# A minibinder against a bacterial SgcJ/EcaC family oxidoreductase

Target, a bacterial SgcJ/EcaC family oxidoreductase: MPAHRPEECDQLLFKTIDTGDLDAALELYEPDAVFVVAPGQVVTGHAAIREVLRGMLAAGGVGNIEGVTSVVSTDGSVAFTRTKGSATHAGPDGKPVTVEFHSVEVVRKQPDGTWRIAIDDPSGMGLA

Starting binder: MSYVVGPEIFRKASPEDKKEMIKQFRKAAELLLAVYENADEEDKEYIKSLLEKLKYAYFGGEQ

All structures here, and all gains, losses and neutral effects, were computed rather than measured.

## The second helix and the N-terminal strand

The first candidate was N38Y, and its predicted effect, in a word, was worse. In the binder's second helix, N38 had hydrogen-bonded to target T74 and the backbone of target V72. Tyrosine kept a bond to T74 and leaned against it, but lost V72. A bulky, rigid ring may have fitted this polar site less well than an amide. The starting binder remained the best design so far.

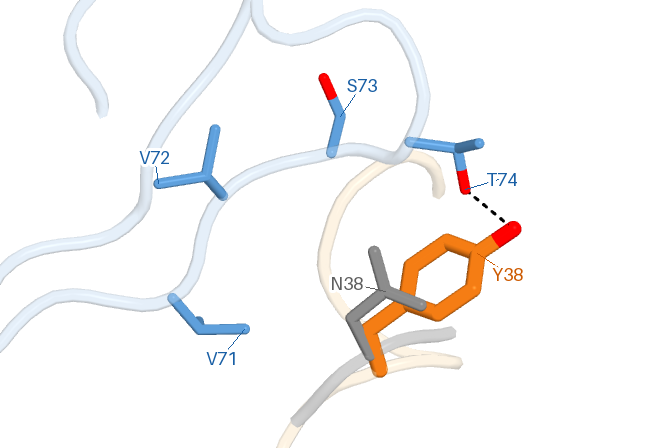
Binder N38Y near target V72, S73 and T74, with the old side chain gray, the new one orange and target residues blue. Throughout, dashed lines are the polar contacts of just the one model drawn; the text goes by what most predictions agree on, which may be fewer bonds.

The S2I candidate was predicted to perform on par with the best design so far. Binder S2, in the N-terminal loop, had hydrogen-bonded to the backbone of target T44, whereas isoleucine found no lasting contact. That bond apparently contributed little, and the mutation was not kept.

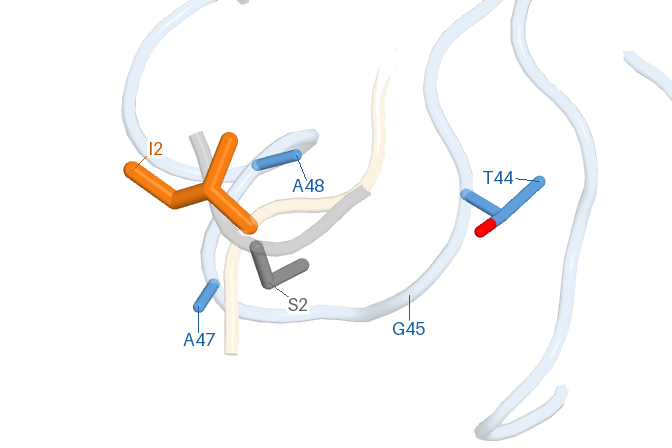
Binder S2I with target T44, G45, A47 and A48.

With K27R, the binder was expected to bind about as strongly as before. Arginine in the second helix reproduced the lysine's salt bridge to target D32, as well as its closeness to the like charge of target R108. Binder V4 also gained contact with target Q41, but the charge pattern was the same and lysine stayed.

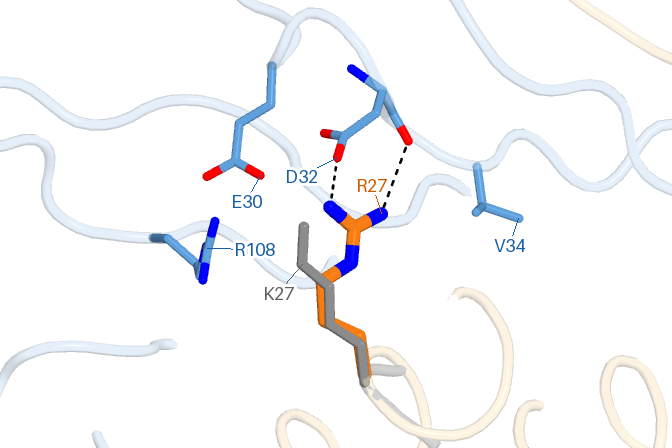
Binder K27R with target E30, D32 and R108.

In the Y3K candidate, the modelled hold on the target was essentially unchanged. Binder Y3 had paired with target T44 backbone to backbone, as neighbouring β-strands do. Lysine preserved this pairing and added hydrogen bonding from its own backbone to T44. A main-chain interaction plausibly tolerated a very different side chain. Tyrosine was retained.

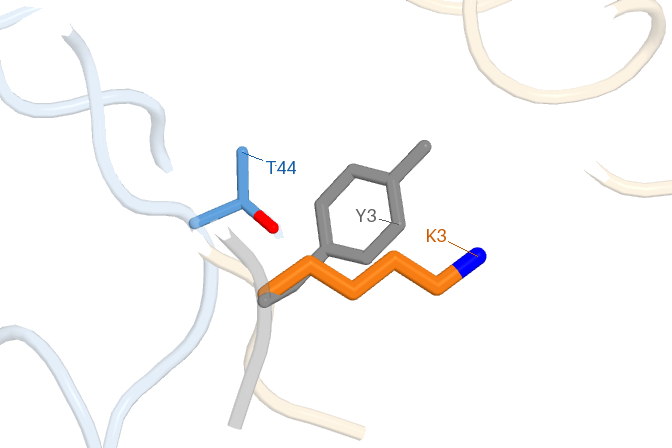
Binder Y3K beside target T44.

## The third helix and the N-terminal segment

For L50R, the predicted outcome was a loss of affinity. Binder L50, in the third helix, had rested against target I119 and D121. Arginine gave up I119, reached target F80 and V104, formed a salt bridge with D121 and hydrogen-bonded to the backbone of target G124. Meanwhile, binder E42, E45 and Y46 lost packing with target R82, M125 and V104, respectively. A long, charged chain among nonpolar residues probably cost more than its new bonds repaid, and leucine stayed.

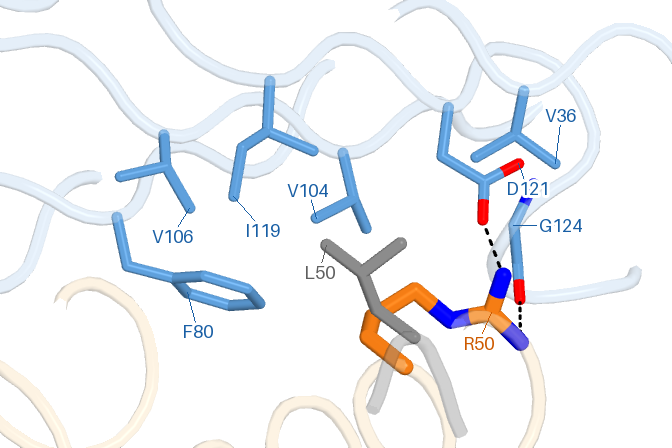
Binder L50R with target F80, V104, I119, D121 and G124.

V5M, placed in the best design so far, left predicted binding where it was. Like valine, methionine in the binder's strand paired with the backbone of target V42 and lay against that residue. The longer hydrophobic chain found no new partner and was not adopted.

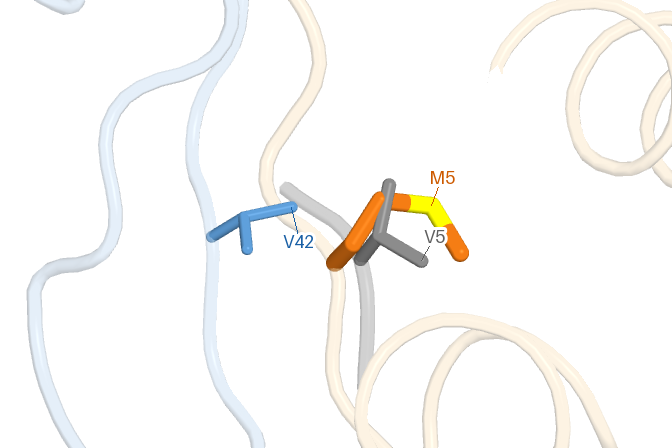
Binder V5M beside target V42.

The computed verdict on L50S was neutral. Serine lost the leucine's contact with target I119, but stayed against target D121 and hydrogen-bonded to it. Elsewhere, binder L32 lost target F80 and binder A57 lost target Q41, while binder S2 gained contacts around target A47. Position 50 thus seemed to accept a small, uncharged residue more readily than arginine. The mutation was not carried forward.

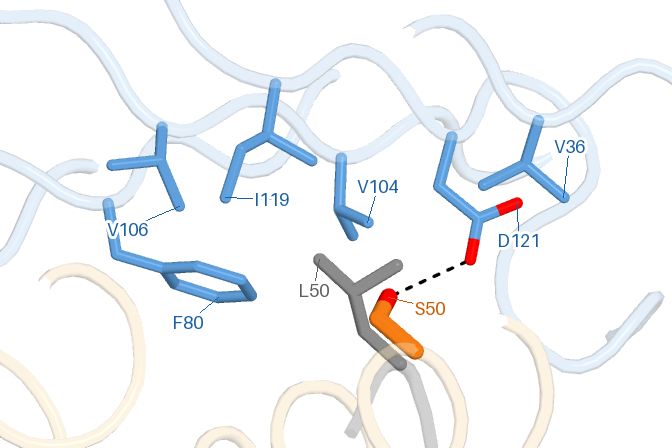
Binder L50S with target F80, I119 and D121.

The S2P candidate was predicted to match the best design so far. Proline has no hydroxyl, and the bond to target T44 now came from the binder's backbone. Binder Q24 also met target V34. As with isoleucine, replacing the serine appeared to cost little and offer little, so S2 remained.

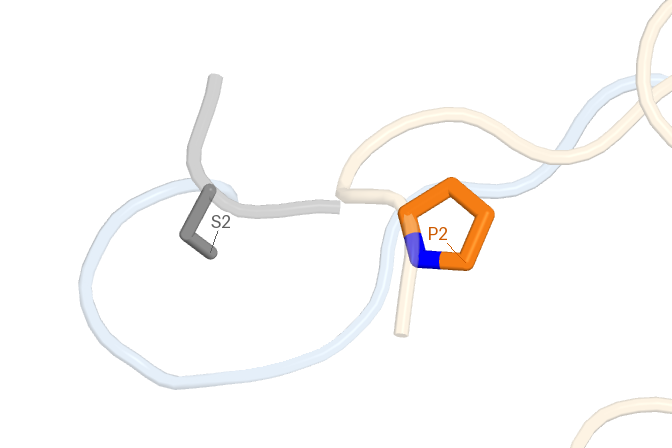
Binder S2P, with the old binder laid onto the new pose and no target residue near enough to be drawn.

Carrying Y46Q, the binder was expected to bind just as strongly. In the third helix, Y46 had touched target F80, R82, H102, V104, G124 and M125, with a hydrogen bond to H102. Glutamine kept only F80, R82 and M125, and binder K53 lost its bond to the G124 backbone. The contacts did not explain why this smaller footprint was tolerated. Tyrosine was kept.

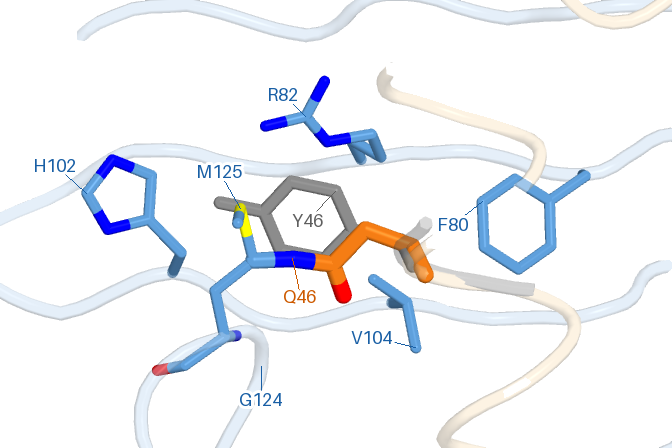
Binder Y46Q with target F80, R82, H102, V104 and M125.

With E45N, the computed grip on the target stayed about the same. Binder E45 had lain against target M125, which the shorter asparagine hardly reached. Binder S49, a helical turn away, picked up contact with M125 and may have compensated. The mutation was set aside.

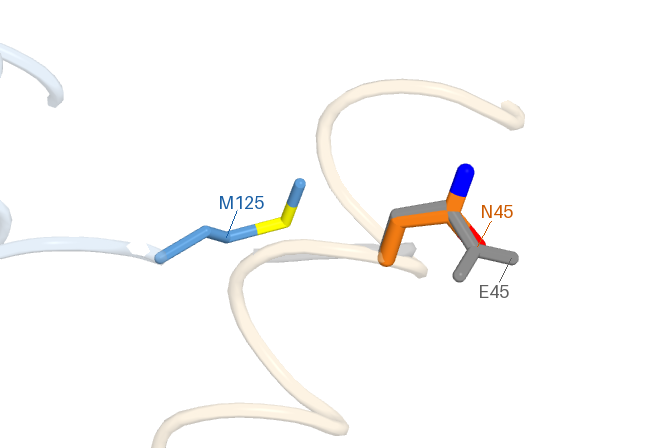
Binder E45N near target M125.

Y3L brought no predicted change in affinity. Leucine maintained the strand pairing with target T44, as lysine had, and binder K27 gained a salt bridge to target E30. Aromatic, charged and aliphatic residues had now fared alike at position 3, suggesting that its backbone did the work. Y3 stayed.

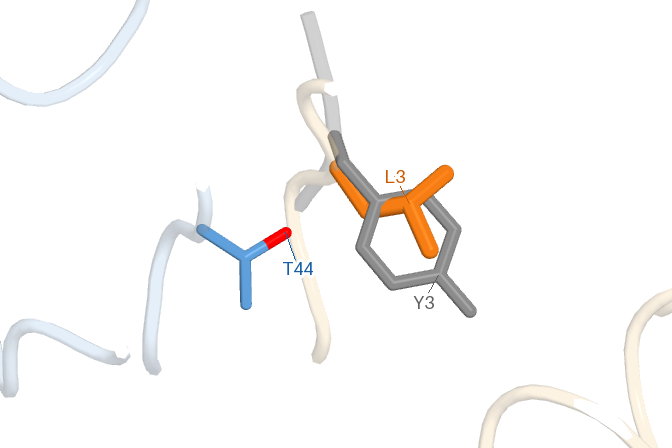
Binder Y3L beside target T44.

## Around the target's G40 loop and acidic edge

G6S shifted predicted binding favorably. Binder residue 6, in the loop after the strand, only grazed target G40 as either glycine or serine. The gains lay elsewhere: binder S2 touched target A47 and hydrogen-bonded to the backbone of target A48, and binder Q24 met target V34. Similar contacts had arisen in candidates that did not improve, so they were an incomplete explanation. Serine, being less flexible than glycine, may have steadied the loop. This became the best design so far.

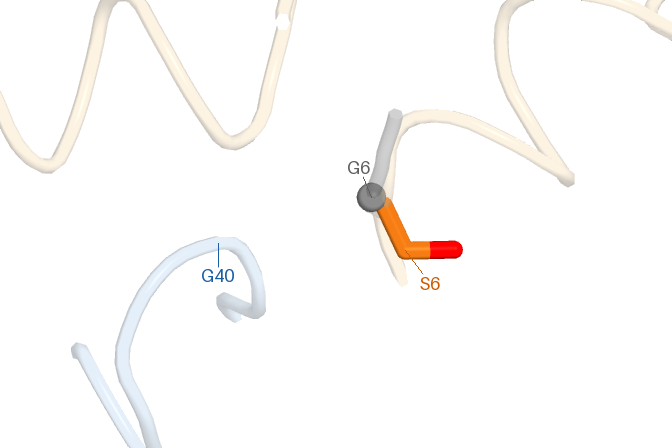
Binder G6S near target G40.

K27R, now tested alongside S6, was again neutral in the prediction. In this background, binder K27 had no persistent target contact. Arginine formed a salt bridge with target E30 but also approached the positive target R108, while binder Q24 lost its contacts with target V34 and T44. These effects may have cancelled, and lysine was retained.

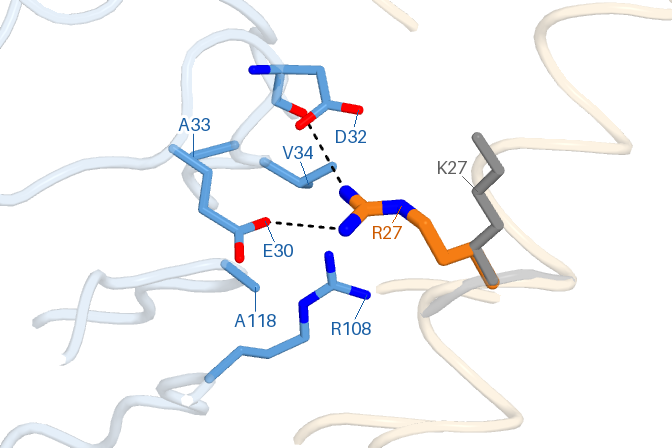
Binder K27R with target E30, D32, V34 and R108.

The A57I candidate was predicted to outperform the best design so far. Near the end of the binder's third helix, A57 had touched target G40 and Q41 in this background. Isoleucine kept both and extended to target V42, whose backbone also paired with the binder's strand. A moderately larger aliphatic group probably filled this space more snugly. Binder K27 gained a salt bridge to target E30, although binder S2 and K53 lost some packing. A57I was carried forward with G6S.

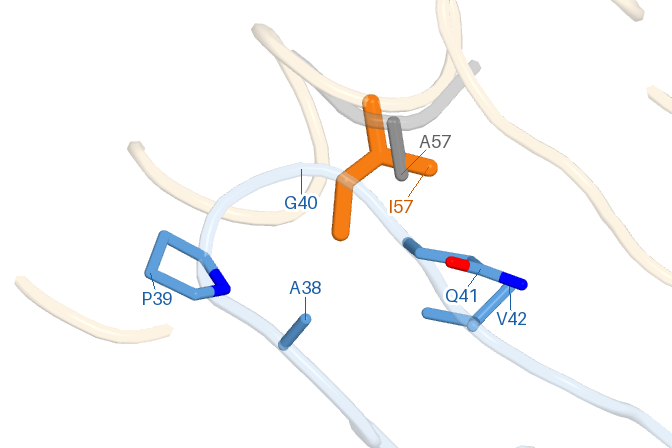
Binder A57I with target G40, Q41 and V42.

With I57F, the binder was expected to bind far less strongly. Phenylalanine kept the contacts with target G40, Q41 and V42 and even reached target V36. However, binder Y56 lost contact with G40, and the salt bridge from binder K27 to target E30 disappeared. The ring was probably too large or too rigid for a space that suited isoleucine, so I57 stayed.

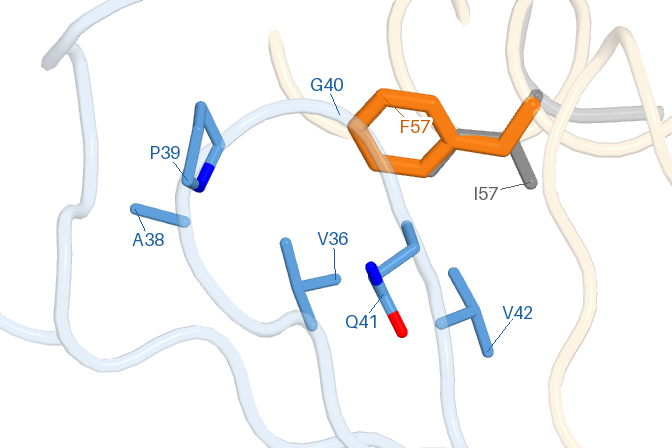
Binder I57F with target V36, G40, Q41 and V42.

## The strand and the helical faces

In the V4I candidate, the modelled hold was unchanged. Valine and isoleucine are both β-branched residues well suited to a strand, and each rested against target Q41. The extra carbon brought no new contact, and valine was kept.

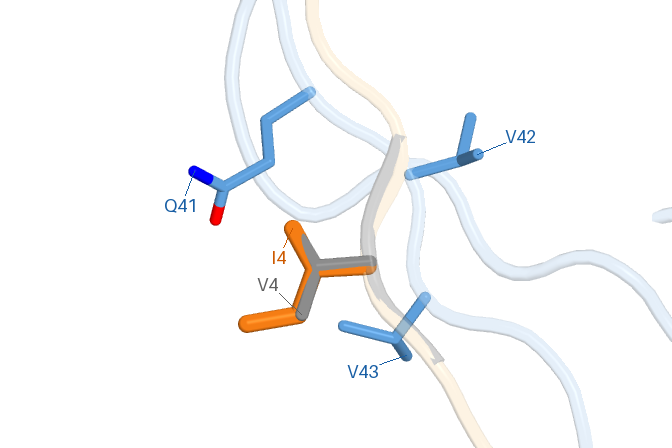
Binder V4I with target Q41, V42 and V43.

For L50K, the prediction was a loss of affinity. Binder L50 touched only target D121 in this background. Lysine made a salt bridge to it and reached target V104, but binder Y46 lost both its packing and its hydrogen bond with target H102. As with arginine, a long cation at position 50 seemed to disturb the neighbouring tyrosine, and may also have been costly to shield from water. Leucine remained.

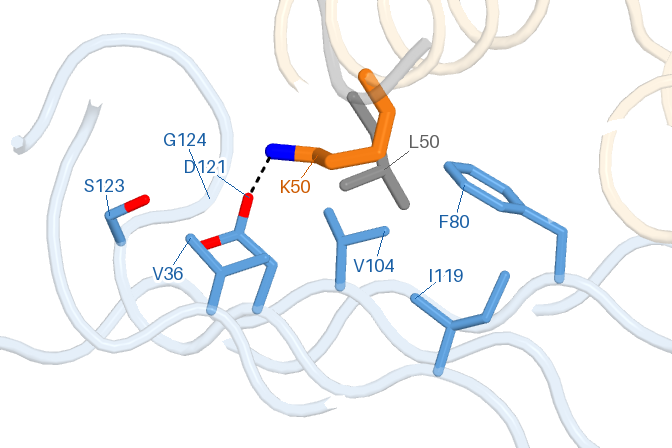
Binder L50K with target F80, V104 and D121.

N38Q left predicted binding about where it was. Glutamine kept a hydrogen bond to target T74 and lay along target V72, S73 and T74, but lost the asparagine's bond to the V72 backbone. That bond was therefore unlikely to be essential, and the earlier tyrosine had more plausibly suffered from its shape. N38 was retained.

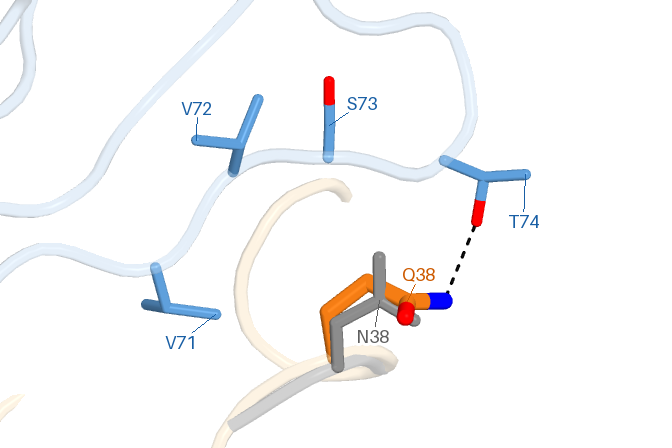
Binder N38Q with target V72, S73 and T74.

## What the target wants from a binder

The best design overall was G6S+A57I. It was predicted to bind far better than the starting binder, with a confidently modelled interface.

Final binder: MSYVVSPEIFRKASPEDKKEMIKQFRKAAELLLAVYENADEEDKEYIKSLLEKLKYIYFGGEQ

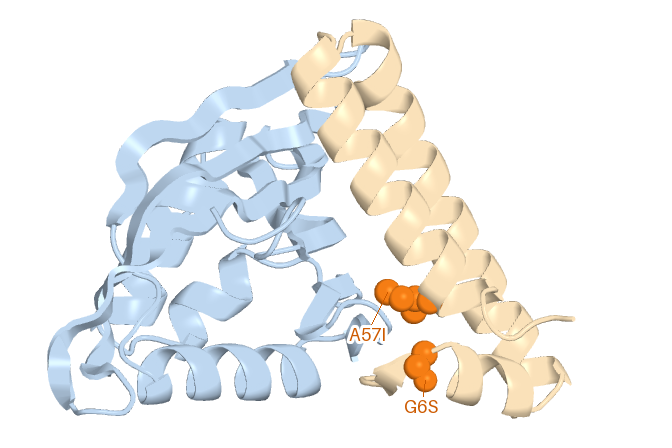
The whole final complex, with the target pale blue, the binder pale orange and side chains that differ from the start as orange spheres.

The predictions favored a binder strand pairing with target V42 and T44 through the backbones of positions 5 and 3, where the side chains tested made little difference. Just beyond it, they favored serine over glycine at binder position 6. At binder position 57, facing target G40 to V42, they favored a medium-sized aliphatic residue: isoleucine did better than alanine and far better than phenylalanine.

The modelled hydrophobic core placed binder A28, L31, L32, V35 and I47 against target V78, F80, V106 and I119. Around it, binder E42 and D43 paired with target R82, and binder K53 with target D121. These binder positions were never varied, so their need for nonpolar and complementary charged side chains was inferred from the structures alone.

Elsewhere on the binder, the predictions favored an amide at position 38, beside target T74, and an uncharged residue such as leucine or serine at position 50. Positions 2, 27, 45 and 46 tolerated the replacements tried. The changes to avoid were aromatic rings at 38 and 57 and long positive side chains at 50, where even a salt bridge to target D121 came with weaker predicted binding.